# Design review: a nanobody against ribosomal protein bS16

The starting design was a nanobody (VHH) modelled with all three CDR loops against small ribosomal subunit protein bS16 from Candidatus Cloacimonadota.

Target sequence: MVKLRLKRMGTIDKPFYRIVVVDSRKKRDGKYIESLGYYDPKTDPFTLKVDVEKSLKWLKVGAQPSDTVRSLFKKAGVLEKWHNIRYAKKAETEIENPANENEAITKPEQKDEKEKTDK

Starting nanobody: QVQLQESGGGLVQAGGSLRLSCAASGSTFMILIMGWYRQAPGKEREFVAGIRLLGYTKYADSVKGRFTISRDNDTVYLQMNSLKPEDTAVYYCAAGDGETYRDPSSYNYWGQGTQVTVSS

Predicted starting complex, target first:
């Protein structure tokens, strides 16, 4: 299994985190396949850098992000782009199969997390 | 829709201690920032303390060294030591996905508040 997790870097008093791709079948946690970015909670505003293209590549092959990586990916816009890619594929499927023009199946479900009003 | 539930407020003598807690429910993601604000009668709501995902913290100058914020997943705590009458206020739990500590716009969700009263 391939997982996406945070790797703690820096000192005890000054944490810094790299977002990394790991193979969960290995016992040792010190090695990772590649870096997807980093999170620095010390700055205000905080610093979050994410390679969106690489992150989407790993999500497409079934890599499992940890809960903390999922939340950082949400903030960085990775999850929205991933959802939109899948929504566009659903729309193409519905066009090719018009018998399923009912609205309930194709709607995205994550619209209420932003400052927008209820819709 | 995230809902915040505060507890732990009450009446305490000056020099005493209280521990506030606030549990968030209804979120599908870990909350990026949680914090505490307070509002005394006739005053504006002011920032007390904030804590980010993975534990980095910030405090208002008026509470540094006396208050400690901590979190366990989506439950945030405020340990208040050496309480003074000036700490009397309604304390509000806040949670959101914003990038700054002090800006109220960082916090999308707010609790109903819990009263802390410090008598001399």
């Amino acid at each position: 299994m391939v997982k996406l997790r945070l790797k703690r870097m820096g000192t005890i008093d000054k944490p810094f985190y790299r977002i990394v791709v790991v193979d969960s079948r290995k016992k040792r946690d010190g090695k990772y396949i590649e870096s997807l970015g980093y999170y620095d909670p010390k700055t205000d505003p905080f610093t979050l850098k994410v390679d969106v293209e690489k992150s989407l590549k790993w999500l497409k092959v079934g890599a499992q992000p940890s809960d903390t990586v999922r939340s950082l990916f949400k903030k960085a816009g990775v999850l929205e782009k991933w959802h939109n890619i899948r929504y566009a594929k659903k729309a193409e499927t519905e066009i090719e199969n018009p018998a399923n023009e009912n609205e309930a199946i194709t709607k995205p479900e994550q619209k209420d997390e932003k400052e927008k009003t209820d819709k | 829709q995230v809902q915040l539930q505060e507890s732990g407020g009450g009446l305490v003598q000056a020099g005493g201690s209280l521990r506030l807690s606030c549990a968030a429910s209804g979120s599908t993601f870990m909350i990026l920032i949680m914090g505490w604000y307070r509002q005394a009668p006739g005053k504006e709501r002011e920032f007390v303390a904030g804590i980010r995902l993975l534990g980095y913290t910030k405090y208002a100058d008026s509470v540094k060294g006396r208050f400690t914020i901590s979190r366990d997943n989506d439950t945030v705590y405020l340990q208040m030591n050496s309480l003074k009458p000036e700490d009397t206020a309604v304390y509000y739990c806040a949670a959101g996905d914003g990038e700054t500590y002090r800006d109220p716009s960082s916090y999308n969700y707010w609790g109903q508040g819990t009263q802390v009263t410090v008598s001399s």

CDR1 lay along the target's helical stretch from D67 to L79. CDR2 covered target strand residues L6, Y17 and Y39 and reached the loop from P41 to F46, while CDR3 bridged that loop and target K75. Numbering is sequential along each chain and follows no antibody scheme.

All structures and binding outcomes here were computed, and none was measured. Each mutant was made from, and compared with, the best design so far, called the template. Mutations always refer to the binder.

## CDR2 and CDR3 around the target's loop

R52Y+L54F changed two CDR2 residues. Binder R52 had formed a salt bridge with target D44, hydrogen-bonded to the backbone of P41 and T43, and rested against F46. Binder L54 had covered target L6, Y17 and Y39. The mutant was a far poorer predicted binder and could not be placed reliably on the target. Tyrosine lacks arginine's charge and phenylalanine may have crowded the strands, but the two effects could not be separated.

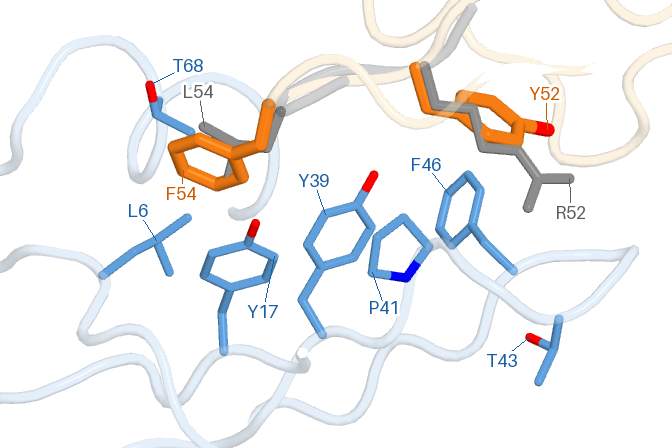
R52Y+L54F, with old side chains in gray, new ones in orange and target residues, including Y17, Y39, P41 and F46, in blue. Here and below, any dashes link polar atoms that lie close in one sampled model; the text goes by what most predictions agree on, which may be fewer bonds.

E99Q removed the charge from a CDR3 glutamate that had lain against target P45, F46 and K75, with a salt bridge to K75 and a main-chain hydrogen bond to F46. The modelled interaction became much weaker. Q99 still touched P45 and F46, but both polar links disappeared and the binder shifted, losing contacts in all three loops. Since glutamine is nearly the same shape, the charge pairing with K75 probably helped hold the pose.

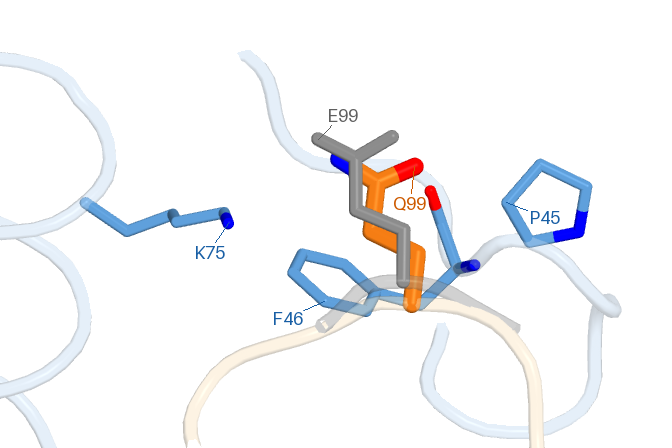
E99Q beside target P45, F46 and K75.

In L32F+R52K, the CDR1 leucine touching target S71 and K75 became aromatic, and the arginine bonded to target P41, T43 and D44 became lysine. This mutant scored far below the template, with no dependable binding geometry. Lysine keeps the charge but cannot reproduce arginine's spread of hydrogen bonds, although the bulk of F32 could equally have been responsible.

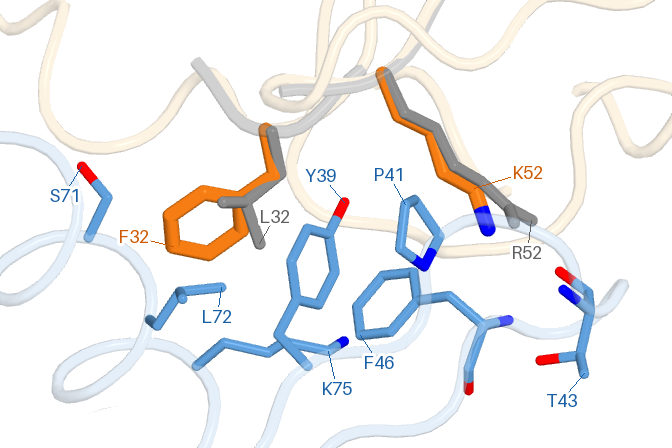
L32F+R52K laid onto the template's pose, near target P41, T43, F46, S71 and K75.

K58H+N108D replaced a CDR2 lysine salt-bridged to target D44 and a CDR3 asparagine with no consistent target contact. By the model, the result was much less likely to bind. Neither new residue engaged the target steadily. Contacts elsewhere rearranged: binder Y56 gained a hydrogen bond to target Y17, for example, while binder M30 left target D67 and T68. Losing the salt bridge was the simplest explanation, though an effect of the added aspartate could not be excluded.

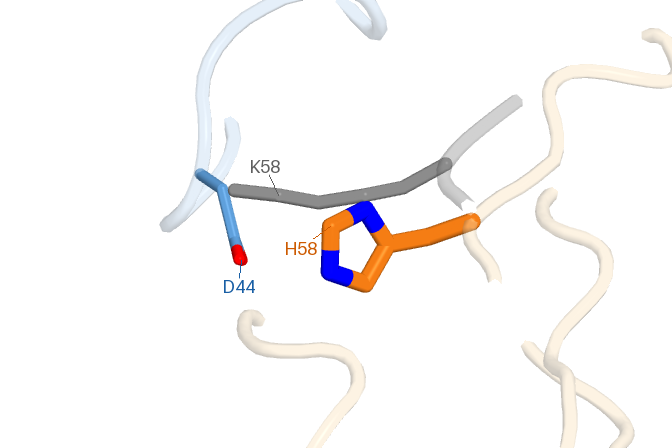
The K58H mutation and target D44.

## Side chains facing the helices, loops and strands

F29Y+T100A added a hydroxyl to the CDR1 ring lying against target R70, S71, K74 and L79, and trimmed the CDR3 threonine touching target P45. Predicted binding fell sharply, and the model settled on no clear arrangement. The hydroxyl may have been hard to accommodate near L79, or the P45 contact may have mattered.

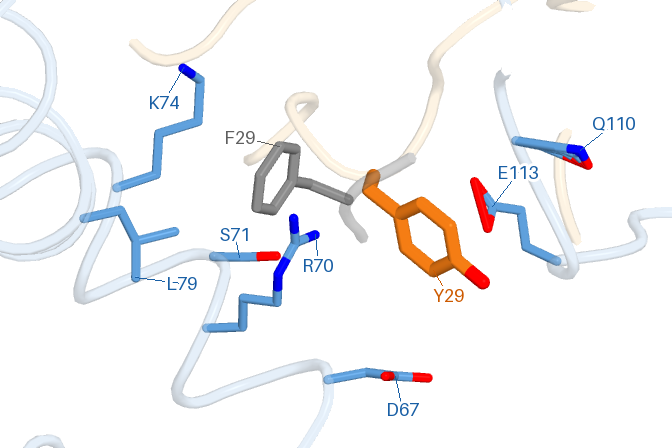
F29Y among target residues including R70, S71, K74 and L79.

Y56P put proline in place of the CDR2 tyrosine that had contacted target P15, P41 and K42. It made a much poorer predicted binder, whose position on the target was uncertain. Aromatic rings stack well against prolines, so the mutation probably removed a useful surface, and it may also have distorted the CDR2 backbone.

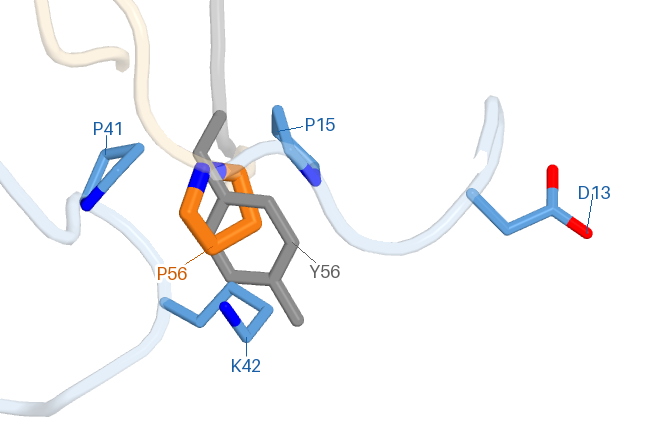
Y56P superimposed on the template's pose, with target P15, P41 and K42.

F29S exchanged the ring facing target R70, S71, K74 and L79 for a small polar group. The mutant scored far below the template and gave no trustworthy pose. This single mutation suggested that position 29 needed nonpolar bulk to cover L79 and the hydrocarbon stems of the target's arginine and lysine.

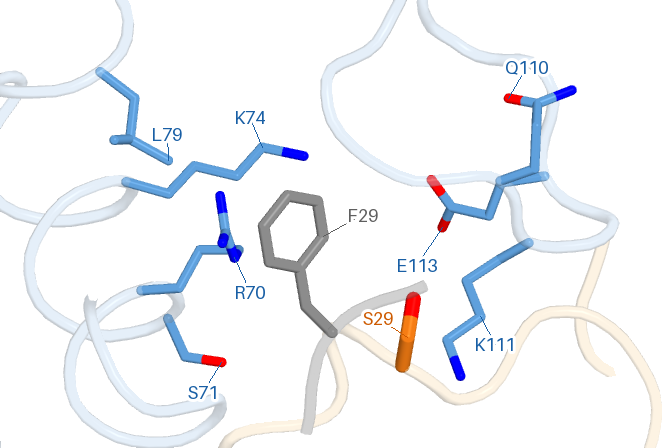
F29S with nearby target residues, including R70, S71, K74 and L79.

L54R introduced a long, charged side chain where leucine had met target L6, Y17 and Y39. The modelled interaction weakened greatly, leaving no reliable contacts to inspect. This largely hydrophobic patch probably offered too little room for arginine, or no compensation for burying its charge.

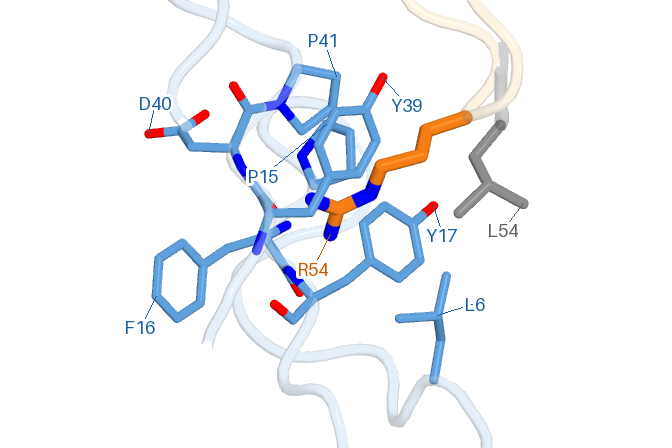
L54R overlaid on the template's pose, near target L6, Y17, Y39 and P41.

## Backbone contacts across the three CDRs

D97R+Y101E altered two CDR3 residues. Binder D97 had made a backbone hydrogen bond to target K75, and binder Y101 had made one to target D44 while also leaning against it. The mutant was far less likely to bind, by the model, and its placement was unresolved. Backbone bonds can survive a substitution, but these mutations put positive charge near K75 and negative charge near D44, so repulsion at either site was plausible.

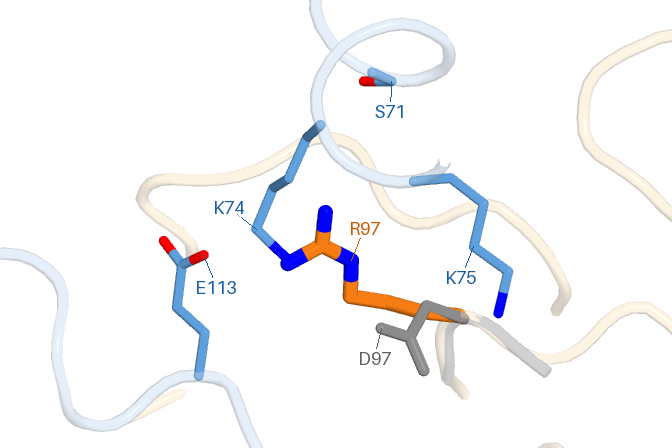
D97R laid onto the template's pose, beside target S71, K74 and K75.

L53G removed a CDR2 side chain that had nestled against target T68 and L72, at a position whose backbone hydrogen-bonded to target Y39. A much poorer predicted binder resulted, without a well-defined pose. Glycine probably left a hydrophobic gap and made the loop more flexible.

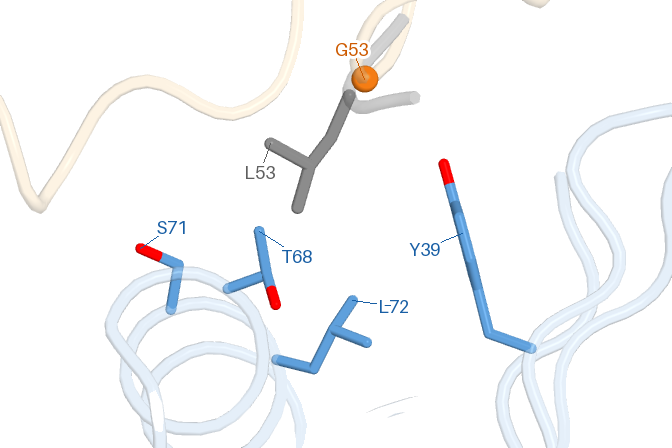
L53G placed in the template's pose, with target Y39, T68, S71 and L72.

M30D+E99M added an acid to CDR1 and took one from CDR3. Binder M30 had touched target D67 and T68, with a backbone hydrogen bond to S71, while binder E99 had contacted target P45 and F46 and paired with K75. The mutant scored far below the template. In a shifted pose, D30 formed a salt bridge with target K74, and binder F29 lost contact with K74 and L79. M99 kept the glutamate's packing and backbone bond but lacked its salt bridge. That echoed E99Q, although the disturbance in CDR1 may also have contributed.

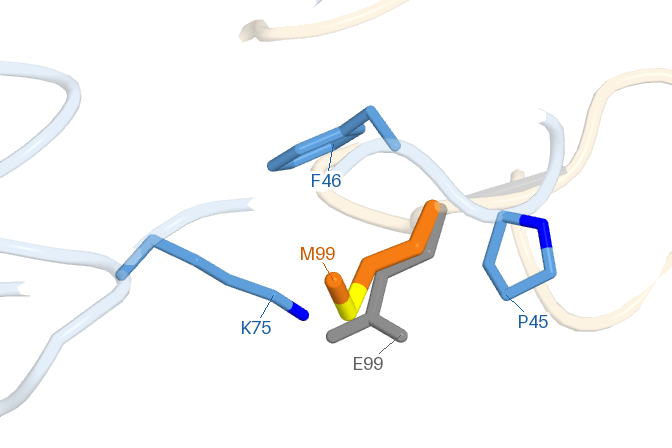
E99M next to target P45, F46 and K75.

## The strand patch and its neighbours

T28R+L54V lengthened a CDR1 residue whose backbone had hydrogen-bonded to target R70, and shortened the leucine over target L6, Y17 and Y39. The mutant was a better predicted binder and became the template. R28 only grazed R70, while V54 contacted Y17, Y39 and P41. Binder Y56 gained a hydrogen bond to the backbone of target P15, and binder D97 a salt bridge with target K74. Binder M30 lost target T68, and binder L53 its bond to target Y39. The compact valine may have let CDR2 settle differently, but neither mutation was tested alone, so neither could take the credit.

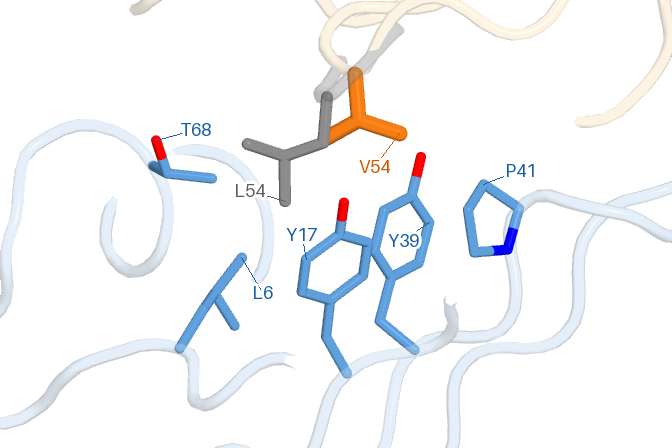
L54V with target L6, Y17, Y39, P41 and T68.

R52Y was then made alone on the new template, replacing the arginine that engaged target P41, T43, D44 and F46. The modelled interaction became far weaker. Y52 lay against P41 and F46 without the salt bridge or hydrogen bonds, and the binder shifted, pulling its F29 off target K74 and L79 and its M30 off D67. Packing alone apparently could not replace arginine's polar contacts.

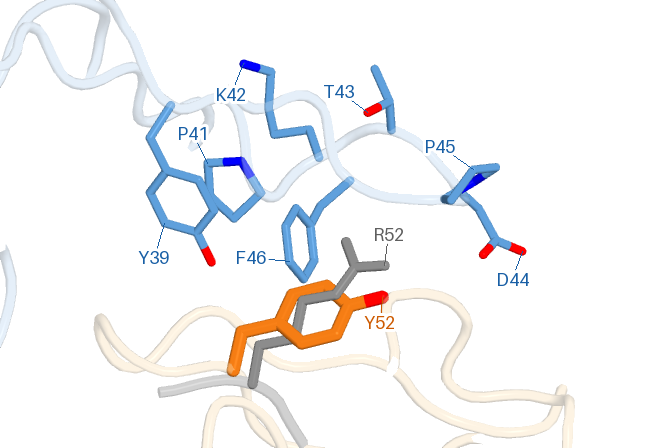
R52Y beside target Y39 and the loop from P41 to F46.

M30Y+V54T changed the methionine that touched target D67 and bonded through its backbone to S71, along with the valine on target Y17, Y39 and P41. The mutant scored about level with the template, which was retained. Y30 kept the methionine's contacts and added a hydrogen bond to D67. T54 stayed on Y17 and Y39, while binder Y56 lost its bond to target P15. Threonine's resemblance to valine may have made it acceptable, though a gain at one position could have masked a loss at the other.

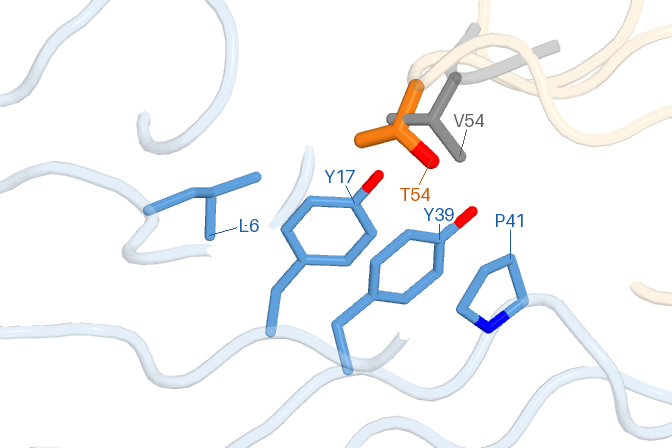
V54T against target L6, Y17, Y39 and P41.

## Around target D44 and the helical face

Y101F removed the hydroxyl from the CDR3 tyrosine that rested against target D44 and bonded to it through the backbone. The modelled interaction grew stronger, and the mutation joined T28R+L54V in the template. F101 kept only the backbone bond. Binder M30 and L53 gained contact with target T68 and L72 respectively, while the binder's V54, Y56 and D97 lost, in turn, the P41 contact, the P15 hydrogen bond and the K74 salt bridge. The hydroxyl appeared dispensable, but these mixed changes did not explain the improvement.

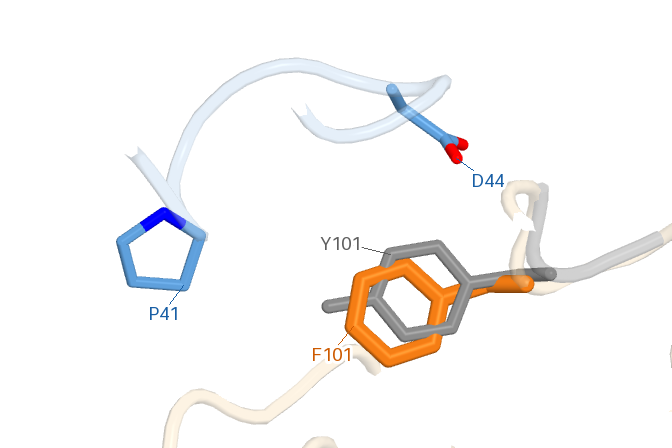
Y101F near target P41 and D44.

R52M substituted a flexible, uncharged chain for the arginine that paired with target D44, bonded to the P41 and T43 backbone, and touched P41 and F46. By the model, this mutant was much less likely to bind, and no convincing pose emerged. As with tyrosine, the likely cause was the loss of arginine's charge and hydrogen-bond donors.

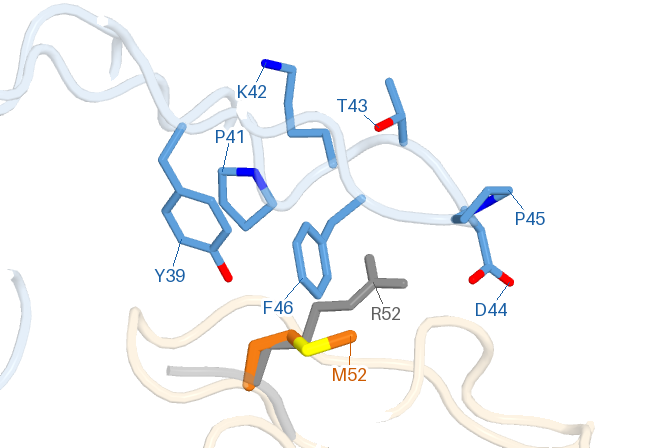
R52M superimposed on the template's pose, with target Y39 and P41 through F46.

F29D+L32S made two hydrophobic CDR1 residues polar. Binder F29 had covered target R70, K74 and L79, and binder L32 had met target S71 and K75. The mutant scored far below the template. D29 found no lasting partner despite the basic residues nearby, S32 merely brushed S71, and binder M30 lost its hold on target D67, T68 and S71. Gains elsewhere, including a salt bridge from binder D97 to target K74, did not compensate. The helical face seemed to need nonpolar cover from CDR1 more than an opposite charge.

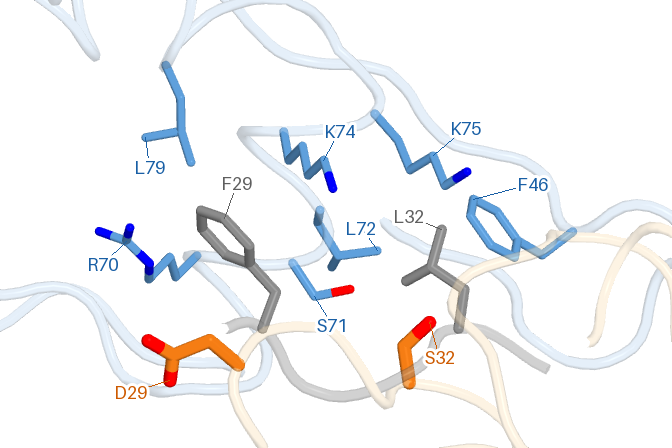
F29D+L32S facing target residues including R70, S71, K74, K75 and L79.

## The interface as a whole

The best design carried T28R+L54V+Y101F. It was a far better predicted binder than the starting nanobody, and its interface was modelled with confidence.

Final nanobody: QVQLQESGGGLVQAGGSLRLSCAASGSRFMILIMGWYRQAPGKEREFVAGIRLVGYTKYADSVKGRFTISRDNDTVYLQMNSLKPEDTAVYYCAAGDGETFRDPSSYNYWGQGTQVTVSS

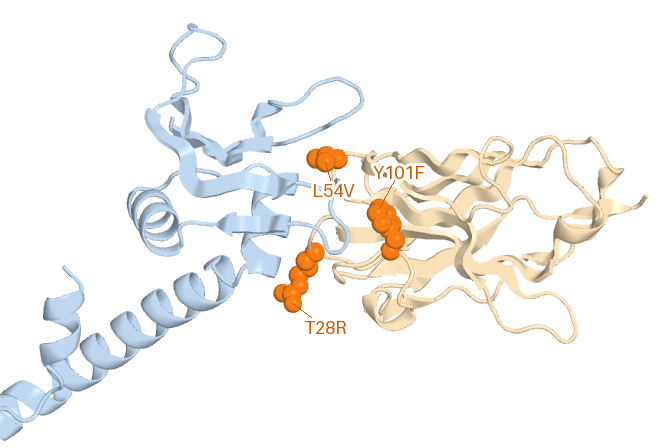
The final complex, with the target in pale blue, the binder in pale orange and the side chains changed by T28R+L54V+Y101F as orange spheres.

The predictions favored a binder that combined specific charge pairs with hydrophobic cover. Single mutations supported arginine at binder position 52, facing target D44 and the surrounding backbone, and glutamate at 99, facing target K75. They also supported keeping binder F29 and L53 on the helical face and Y56 against target P15 and P41. Evidence for keeping binder L32, K58, D97 and T100 was less direct, coming only from paired mutations.

At binder position 54, the predictions were compatible with a compact, branched side chain over target Y17 and Y39, and at 101 they preferred phenylalanine to tyrosine. Positions 28 and 30 showed some latitude, accepting arginine and tyrosine respectively in paired mutants. The changes to avoid, by the model, were neutralizing 52 or 99, stripping bulk from 29 or 53, putting proline at 56, and placing arginine on the hydrophobic strand patch.